# Interface mutations in a minibinder against a Gossypium RNase H type-1 domain-containing protein

The target was an RNase H type-1 domain-containing protein from Gossypium.

Target sequence: MNVSYWEPPPTEWMKFNVAGVVLEEVAECAGVSKEEKGVACALFLGRVEARGTDLSEIMAIKIAVDMYTEVSRKAHVPLIIKSCSIAASEWLSKRYYRLWPLRKLLGDINCGTKQLAHFQIAVIDRKSNGMVDALANASTSRSSLFRASW

Starting minibinder sequence: MKKKKKKKKEKESEYVEEFAEFIEAAKKDLKNGSDKDEREEADEYLDSFKKAIKNGKAKFRAD

The predicted pose of the binder on its target:
Amino acid sequence: MNVSYWEPPPTEWMKFNVAGVVLEEVAECAGVSKEEKGVACALFLGRVEARGTDLSEIMAIKIAVDMYTEVSRKAHVPLIIKSCSIAASEWLSKRYYRLWPLRKLLGDINCGTKQLAHFQIAVIDRKSNGMVDALANASTSRSSLFRASW
Amino acid sequence: MKKKKKKKKEKESEYVEEFAEFIEAAKKDLKNGSDKDEREEADEYLDSFKKAIKNGKAKFRAD
Repeated sequence: MNVSYWEPPPTEWMKFNVAGVVLEEVAECAGVSKEEKGVACALFLGRVEARGTDLSEIMAIKIAVDMYTEVSRKAHVPLIIKSCSIAASEWLSKRYYRLWPLRKLLGDINCGTKQLAHFQIAVIDRKSNGMVDALANASTSRSSLFRASW
Repeated sequence: MKKKKKKKKEKESEYVEEFAEFIEAAKKDLKNGSDKDEREEADEYLDSFKKAIKNGKAKFRAD
């Protein structure tokens, strides 16, 4: 057996669970993050400018990437974003779907992820993302986005 | 300078109270779904946020 390369297992990655929803024609996002050792380290919630649930989910992914790249001391730690959106995952992985008008948004996400040593989007079952989904739904009383990291 | 520090503390307290309300609302939805582990996880995020605020480690921004 000749193994010259090793990737860290997913349980050693920084995790960011995200959700985007549209309630009463308003898009809301939420996300929570844990460090590779399982310690909570970031959150966001509130309103975003998005049309439709798929775009709301992509916006949630962008917020997570932006927040992660702002913490330069963690740039070497792998990042996994957990999302229920198959569409968002497909749009980010398929180059020809980056035509106008989403090109800027998807390009910004791609630019941010290129700064990371390892990056992955995991599509997970909605039941496995229930807390963040419930948080996004609960945050509809907020008219703007709130972010915190620690 | 003293007035500025008081305003920051009041903002932080408002964010903690608001996040706590959102966490409790989310936990009610999860109770209906019967997922005990996710409700405990929600509490972990709130507790960690409170500790970060208390220790002056939280960095936040609201639009």

All structures and binding outcomes described here were predicted by computation, and none was measured.

## p.Phe22Leu/p.Phe49Asn

Phe22, in the binder's first helix, lay against target Leu45, Ala138, Ser139 and Arg142. Phe49, in its second, covered target Leu43, Phe146, Ala148 and Trp150. The mutant's predicted hold was looser, so the starting design was kept. Leu22 reached target Leu45 and Phe146, while Asn49 retained only Trp150. A polar amide probably suited this hydrophobic patch poorly.

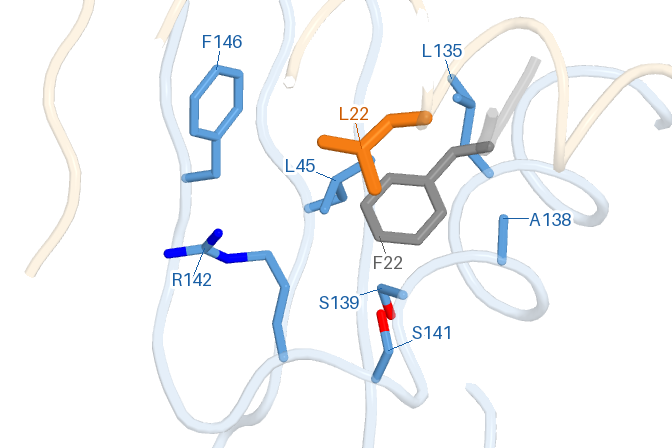
The p.Phe22Leu site near target Leu45, Arg142 and Phe146, with the old side chain gray, the new one orange and target residues blue. Dashes in these pictures mark polar contacts in a single prediction; the text counts only contacts that most of the models share.

## p.Leu30Tyr/p.Phe49Trp/p.Phe60Met

Binder loop residue Leu30 touched target Gly130 and Met131, Phe49 occupied its hydrophobic patch, and strand residue Phe60 met target Phe146 and Ala148. Predicted affinity came out about even with the best design so far. Tyr30 exchanged target Met131 for Ala134, while Trp49 and Met60 preserved their partners, suggesting room for different nonpolar shapes.

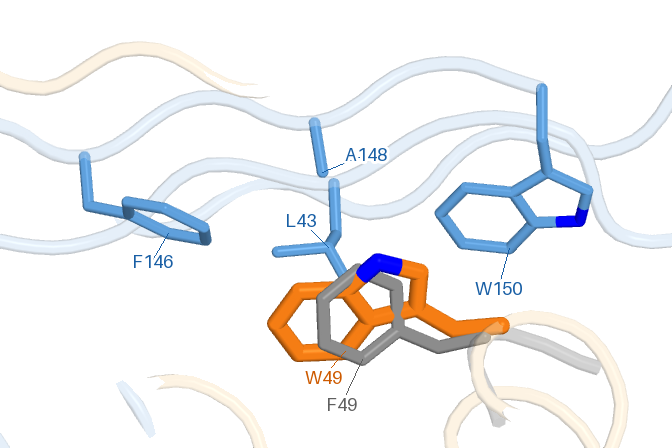
The p.Phe49Trp site with target Leu43, Phe146, Ala148 and Trp150.

## p.Lys57Leu/p.Lys59Arg

Binder Lys57, in a loop, grazed target Ser149 and Trp150, and Lys59, in the strand, paired its backbone with Ser149. According to the model, these mutations likely had little effect on binding. Both contact patterns persisted, as is reasonable for a peripheral residue and a main-chain hydrogen bond.

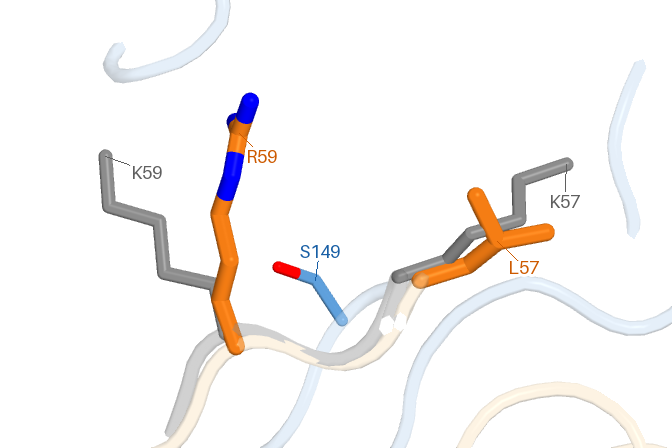
The p.Lys57Leu/p.Lys59Arg sites with target Ser149.

## p.Lys59His/p.Arg61Met

Binder Lys59 and Arg61 formed backbone hydrogen bonds with target Ser149 and Arg147, respectively, with the two arginines bringing like charges together. The swaps left a predicted binder of about equal strength. Both backbone pairings survived, and Met61 lay against target Met67 and Arg147. Removing the possible repulsion brought no evident gain.

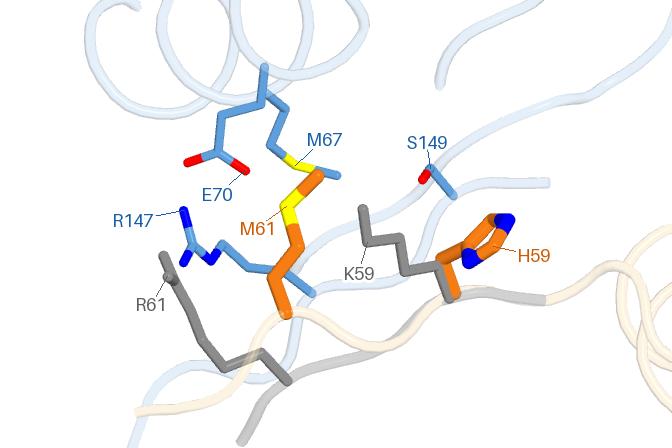
The p.Lys59His/p.Arg61Met sites with target Met67, Glu70, Arg147 and Ser149.

## p.Ala26Pro/p.Tyr45Leu/p.Asp63Glu

In the binder's helices, Ala26 touched target Ala134, and Tyr45 spanned target Val32, Ser33, Lys34, Ala40 and Met131. The binder's terminal Asp63 bonded to target Ser144, Leu145 and Arg147. The mutations were expected to weaken the complex greatly. Leu45 of the binder gained target Trp150 but lost Ser33, Lys34 and Ala40, and Glu63 lost target Ser144. Pro26 added target Ala138 but may have strained its helix, compounding the loss of the broad aromatic ring.

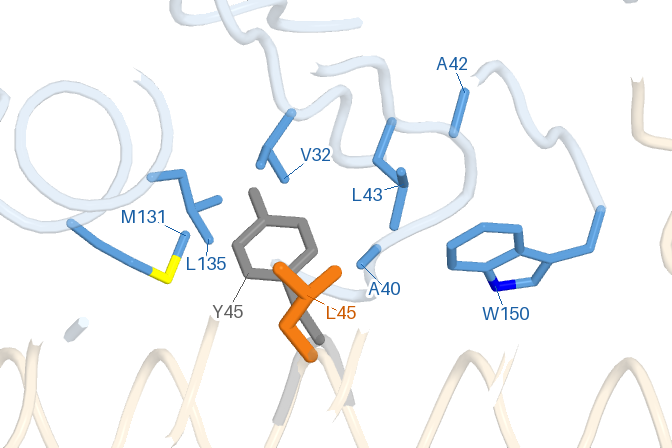
The p.Tyr45Leu site with target Val32, Ala40, Met131 and Trp150.

## p.Ile23Met/p.Ala52Ile/p.Lys59Ala

Binder Ile23, in the first helix, brushed target Leu135; Ala52, in the second, touched target Trp150; and Lys59 paired with target Ser149. The computed verdict was strongly detrimental. Met23 reached target Met131 and the other two kept their partners, but binder Ser48 lost target Ala40 and Trp150. The bulkier Ile52 may have displaced this nearby residue.

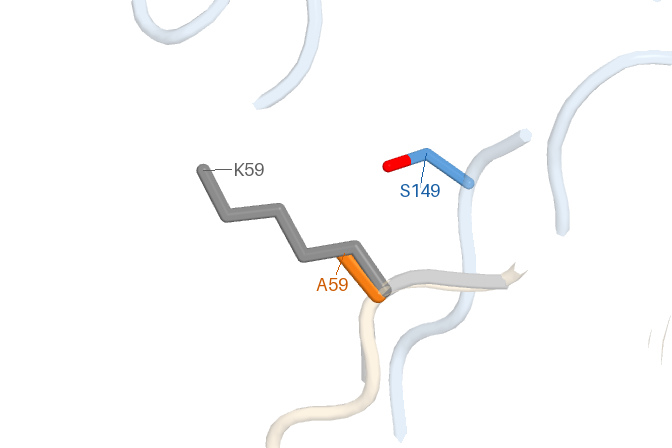
The p.Lys59Ala site with target Ser149.

## p.Tyr15Gln/p.Glu41Tyr/p.Ala42Glu

Binder Tyr15, in the first helix, rested on target Phe146. In the second, Glu41 formed a salt bridge with target Lys34, and Ala42 touched target Met131. The modelled hold became much looser. Gln15 and Glu42 kept their partners, but Tyr41 only skimmed target Lys34 and Met131. Losing the charge pair and placing a carboxylate against methionine were both plausible costs.

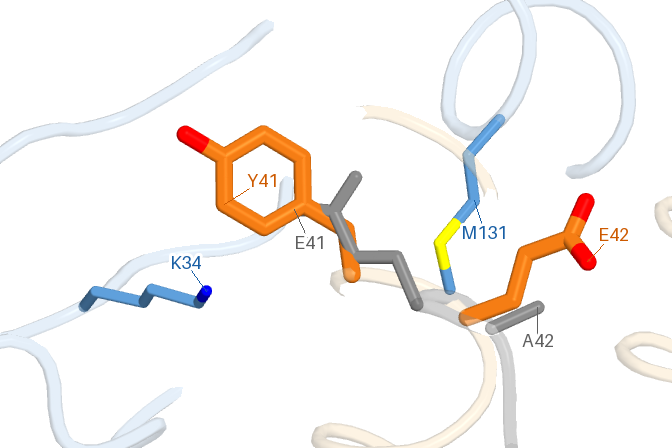
The p.Glu41Tyr/p.Ala42Glu sites with target Lys34 and Met131.

## p.Ala42Leu/p.Phe49Glu/p.Arg61Trp

Binder Ala42 adjoined target Met131, Phe49 covered the patch around target Trp150, and Arg61 paired with target Arg147. Predicted affinity fell far behind the best design so far. The mutant could not be placed reliably, so no contacts could explain the result. A charge in the hydrophobic patch or added bulk at either other site might have contributed.

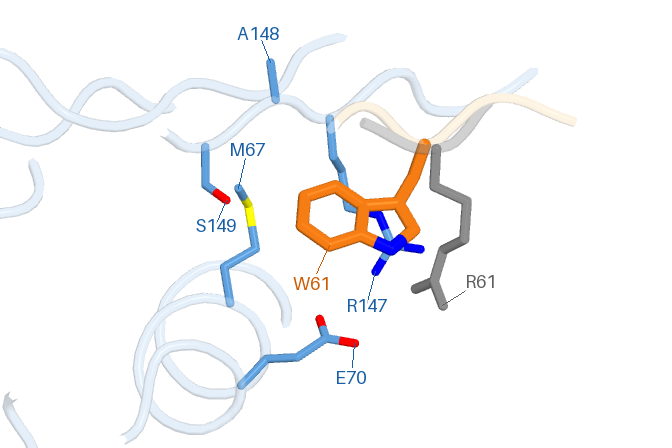
The p.Arg61Trp site with target Glu70, Arg147 and Ser149.

## p.Phe22Val/p.Phe49Leu

Binder Phe22 faced target Leu45 and the Ala138 to Arg142 stretch, while Phe49 faced target Leu43, Phe146, Ala148 and Trp150. The model indicated that the pair likely enhanced binding, and this mutant became the best design so far. Val22 kept target Leu45, Ala138 and Arg142, and Leu49 kept target Ala148 and Trp150. Binder Phe19 left target Leu135 and gained Phe146 and Arg147. Smaller, still hydrophobic neighbors may have let its ring settle against the target strand.

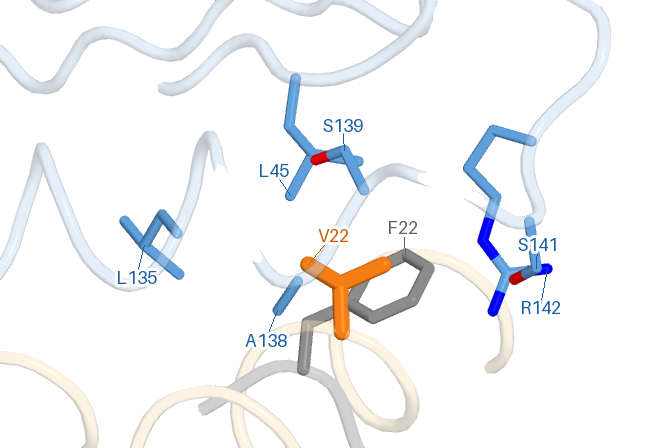
The p.Phe22Val site with target Leu45, Ala138, Ser139 and Arg142.

## p.Glu41Trp/p.Arg61Trp

In the updated binder, Glu41 bridged to target Lys34 and touched Met131, while Arg61 paired with target Arg147 and now bridged to Glu70. Introducing the tryptophans produced a much weaker predicted binder. Trp41 lay on target Lys34 and Met131, and Trp61 spread over target Glu70, Arg147, Ala148 and Ser149. Both salt bridges vanished, as did one between binder Glu18 and target Arg142, and the added packing apparently did not compensate.

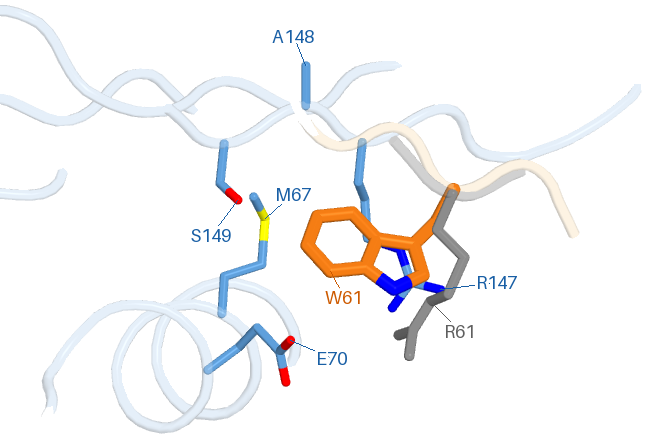
The p.Arg61Trp site with target Glu70, Arg147, Ala148 and Ser149.

## p.Phe19Tyr/p.Asp63Glu

Binder Phe19, in the first helix, contacted target Leu43, Leu45 and Phe146 through Ala148. Asp63 touched and paired with target Leu145 and bridged to Arg147. The mutations were expected to weaken the complex. Tyr19 gained hydrogen bonds to the target backbone but stopped packing against Arg147, and Glu63 kept its bonds but lost packing against target Leu145. Burying a hydroxyl may have cost more than the new bonds repaid.

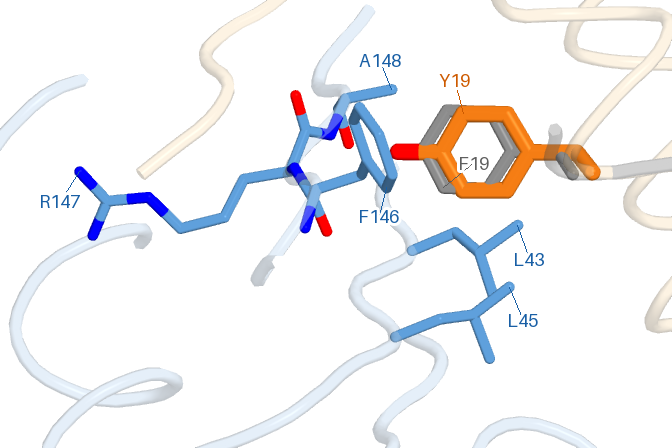
The p.Phe19Tyr site with target Leu43, Leu45, Phe146, Arg147 and Ala148.

## p.Glu18Ile/p.Gly33Leu/p.Ser48Ala

Binder Glu18, in the first helix, bridged to target Arg142 and touched Phe146. In the second, Gly33 had no lasting partner, and Ser48 hydrogen-bonded to target Ala40 and Trp150. The computed verdict was beneficial, making this the best design so far. Ile18 lay against target Arg142 and Phe146, Ala48 rested on target Trp150, and Leu33 still made no steady contact. Nonpolar packing and greater helix propensity may together have outweighed the lost polar bonds.

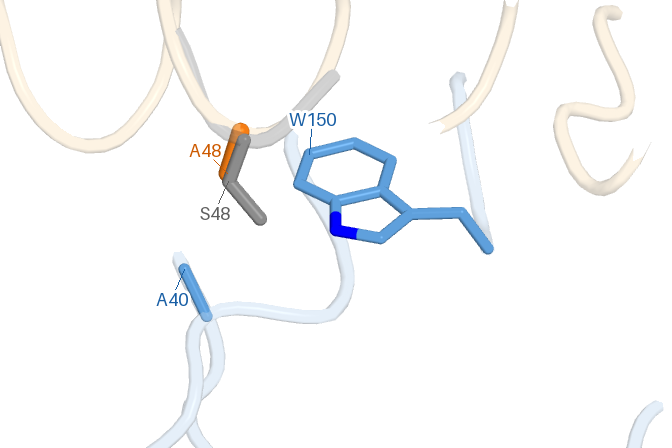
The p.Ser48Ala site with target Ala40 and Trp150.

## p.Ala62Val/p.Asp63Asn

Binder strand residue Ala62 touched target Phe146, and Asp63 engaged target Leu145 and Arg147. The predicted hold was neither appreciably tighter nor looser. Val62 stayed on target Phe146, while Asn63 bonded to target Ser144, Leu145 and Arg147. Hydrogen bonding apparently stood in for the salt bridge.

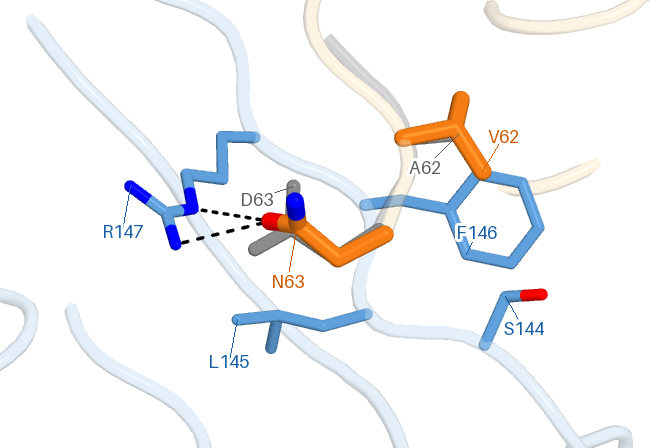
The p.Ala62Val/p.Asp63Asn sites with target Ser144, Leu145, Phe146 and Arg147.

## p.Ala25Asp/p.Asp29Ala

Late in the binder's first helix, Ala25 grazed target Ala138 and Asp29 had no consistent partner. Computed affinity came out far behind the best design so far. Asp25 bridged to target Arg142, and Ala29 brushed target Ala134 and Ala138. However, binder Tyr15 lost target Phe146, and Phe19 lost target Leu43 and Leu45, suggesting a shift of the helix that sacrificed hydrophobic contacts.

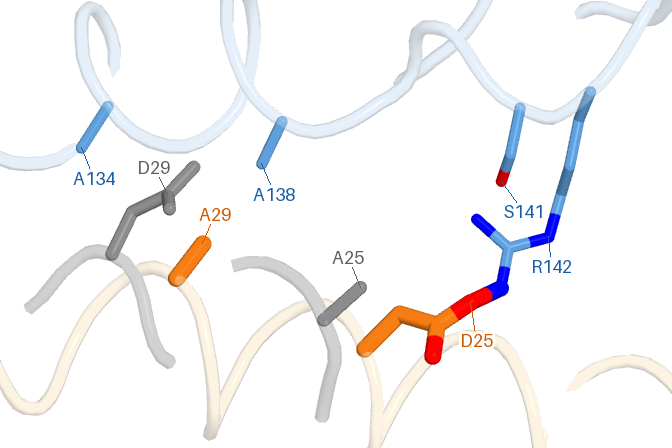
The p.Ala25Asp/p.Asp29Ala sites with target Ala134, Ala138 and Arg142, the old binder superimposed on the new pose.

## p.Ala26His/p.Glu41Asp/p.Glu44Met

Binder Ala26 fitted against target Ala134 and Leu135, while Glu41 and Glu44 in the second helix both bridged to target Lys34. By the model's account, the mutations likely diminished binding greatly. Asp41 kept its bridge, but Met44 turned to target Ala40. His26 met target Gly130 and Met131, and binder Ile18 and Phe19 lost target Phe146. The larger ring may have levered the first helix out of position.

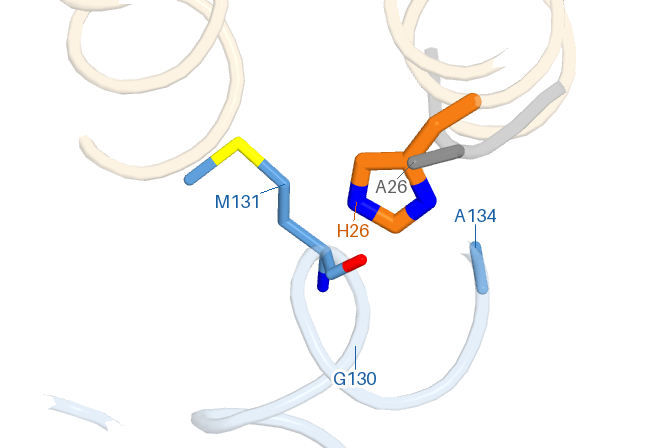
The p.Ala26His site with target Gly130, Met131 and Ala134, the old binder superimposed on the new pose.

## p.Asp29Ala/p.Asp63Asn

Binder Asp29 lacked a steady target contact, whereas Asp63 engaged target Leu145 and Arg147. The exchanges left a far weaker predicted binder. Asn63 still bonded to both, and Ala29 settled on target Ala138, while binder Tyr15 and Phe19 again lost target Phe146, Leu43 and Leu45. Because Asn63 had been tolerated earlier, the recurring disruption pointed toward Ala29, which perhaps allowed the helix to tilt.

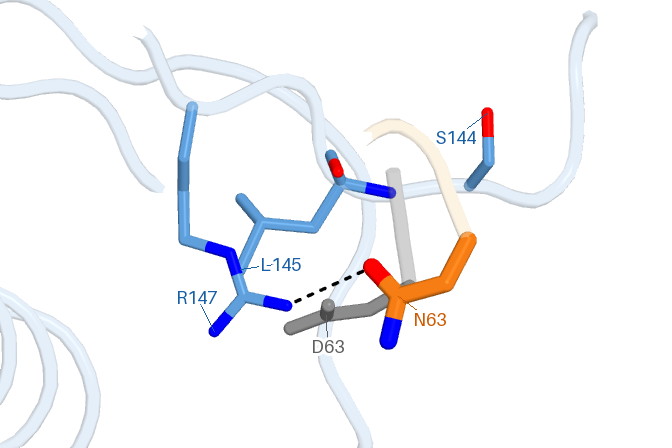
The p.Asp63Asn site with target Ser144, Leu145 and Arg147.

## p.Ile18Met/p.Glu21Lys/p.Arg61Lys

Binder Ile18 touched target Arg142 and Phe146, nearby Glu21 bridged to target Arg142, and Arg61 engaged target Glu70 and Arg147. The mutant was expected to form a weaker complex. Met18 kept only target Phe146, Lys21 had no stable partner, and Lys61 retained its bonds but no longer packed against target Arg147. Reversing the charge beside target Arg142 was a likely contributor.

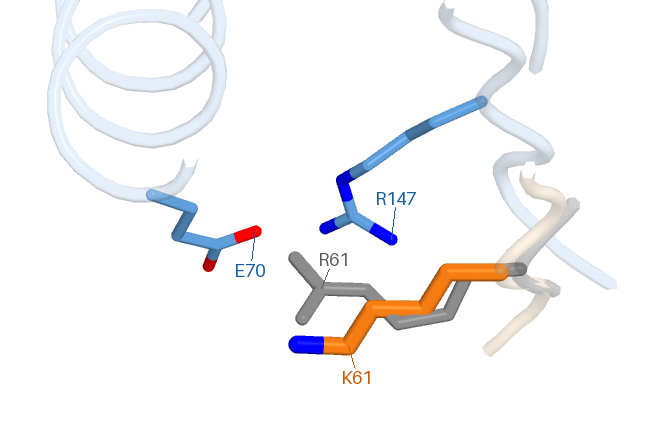
The p.Arg61Lys site with target Glu70 and Arg147.

## p.Ile23Leu/p.Ala25Asp/p.Leu49Met

Binder Ile23 lightly touched target Leu43 and Leu135, Ala25 grazed target Ala138, and Leu49 met target Ala148 and Trp150. The computed verdict was inconsequential. Leu23 packed against target Leu135, Met49 kept only target Trp150, and Asp25 remained marginal. Small packing changes may have balanced out, and the tolerance of Asp25 cast further suspicion on Ala29 in their earlier pairing.

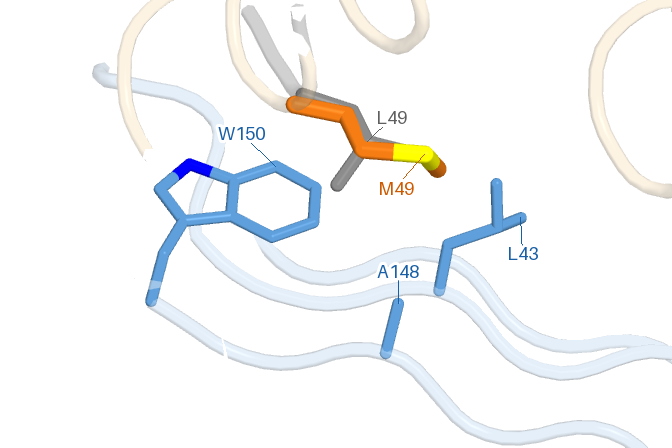
The p.Leu49Met site with target Leu43, Ala148 and Trp150.

## The resulting design and the target's preferences

The best design overall carried p.Glu18Ile/p.Phe22Val/p.Gly33Leu/p.Ser48Ala/p.Phe49Leu. Its interface was modelled with confidence, and its predicted binding was far better than that of the starting design.

Final sequence: MKKKKKKKKEKESEYVEIFAEVIEAAKKDLKNLSDKDEREEADEYLDALKKAIKNGKAKFRAD

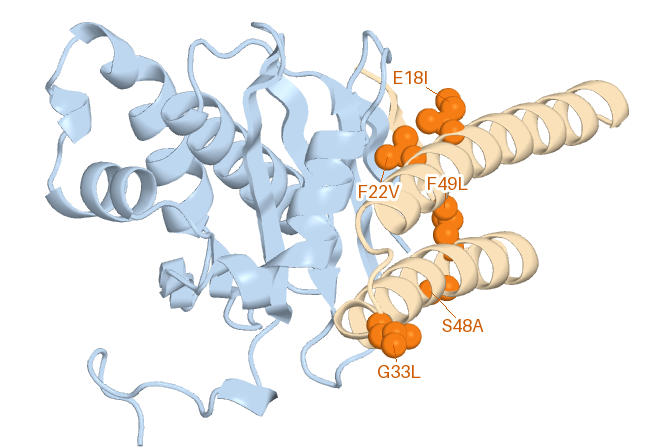
The whole final complex, with the target pale blue, the binder pale orange and side chains differing from the start shown as orange spheres.

Because mutations were always combined, individual preferences remained inferences. The predictions favored a hydrophobic center, with binder Phe19 against target Leu43, Leu45 and Phe146 through Ala148, flanked by Tyr15, Ile18 and a compact Val22. Target Trp150 was well served by binder Ala48, Leu49 and Ala52, with other nonpolar residues tolerated at 49. Binder Tyr45 supplied a broad aromatic contact near target Lys34 and Met131.

Around this center, the predictions favored binder glutamates at 41 and 44 for target Lys34 and at 21 for target Arg142. Backbone pairing from binder positions 59, 61 and 63 to target Ser149, Arg147 and Leu145 completed the interface, preferably with Arg61 and with Asp63 or Asn63.

The predictions argued against replacing the binder's small alanines at 26, 42 and 52, placing polar residues at 49 or a hydroxyl at 19, introducing aromatics at 41 or 61, and lengthening Asp63. They also favored retaining binder Asp29, even though it made no steady contact with the target.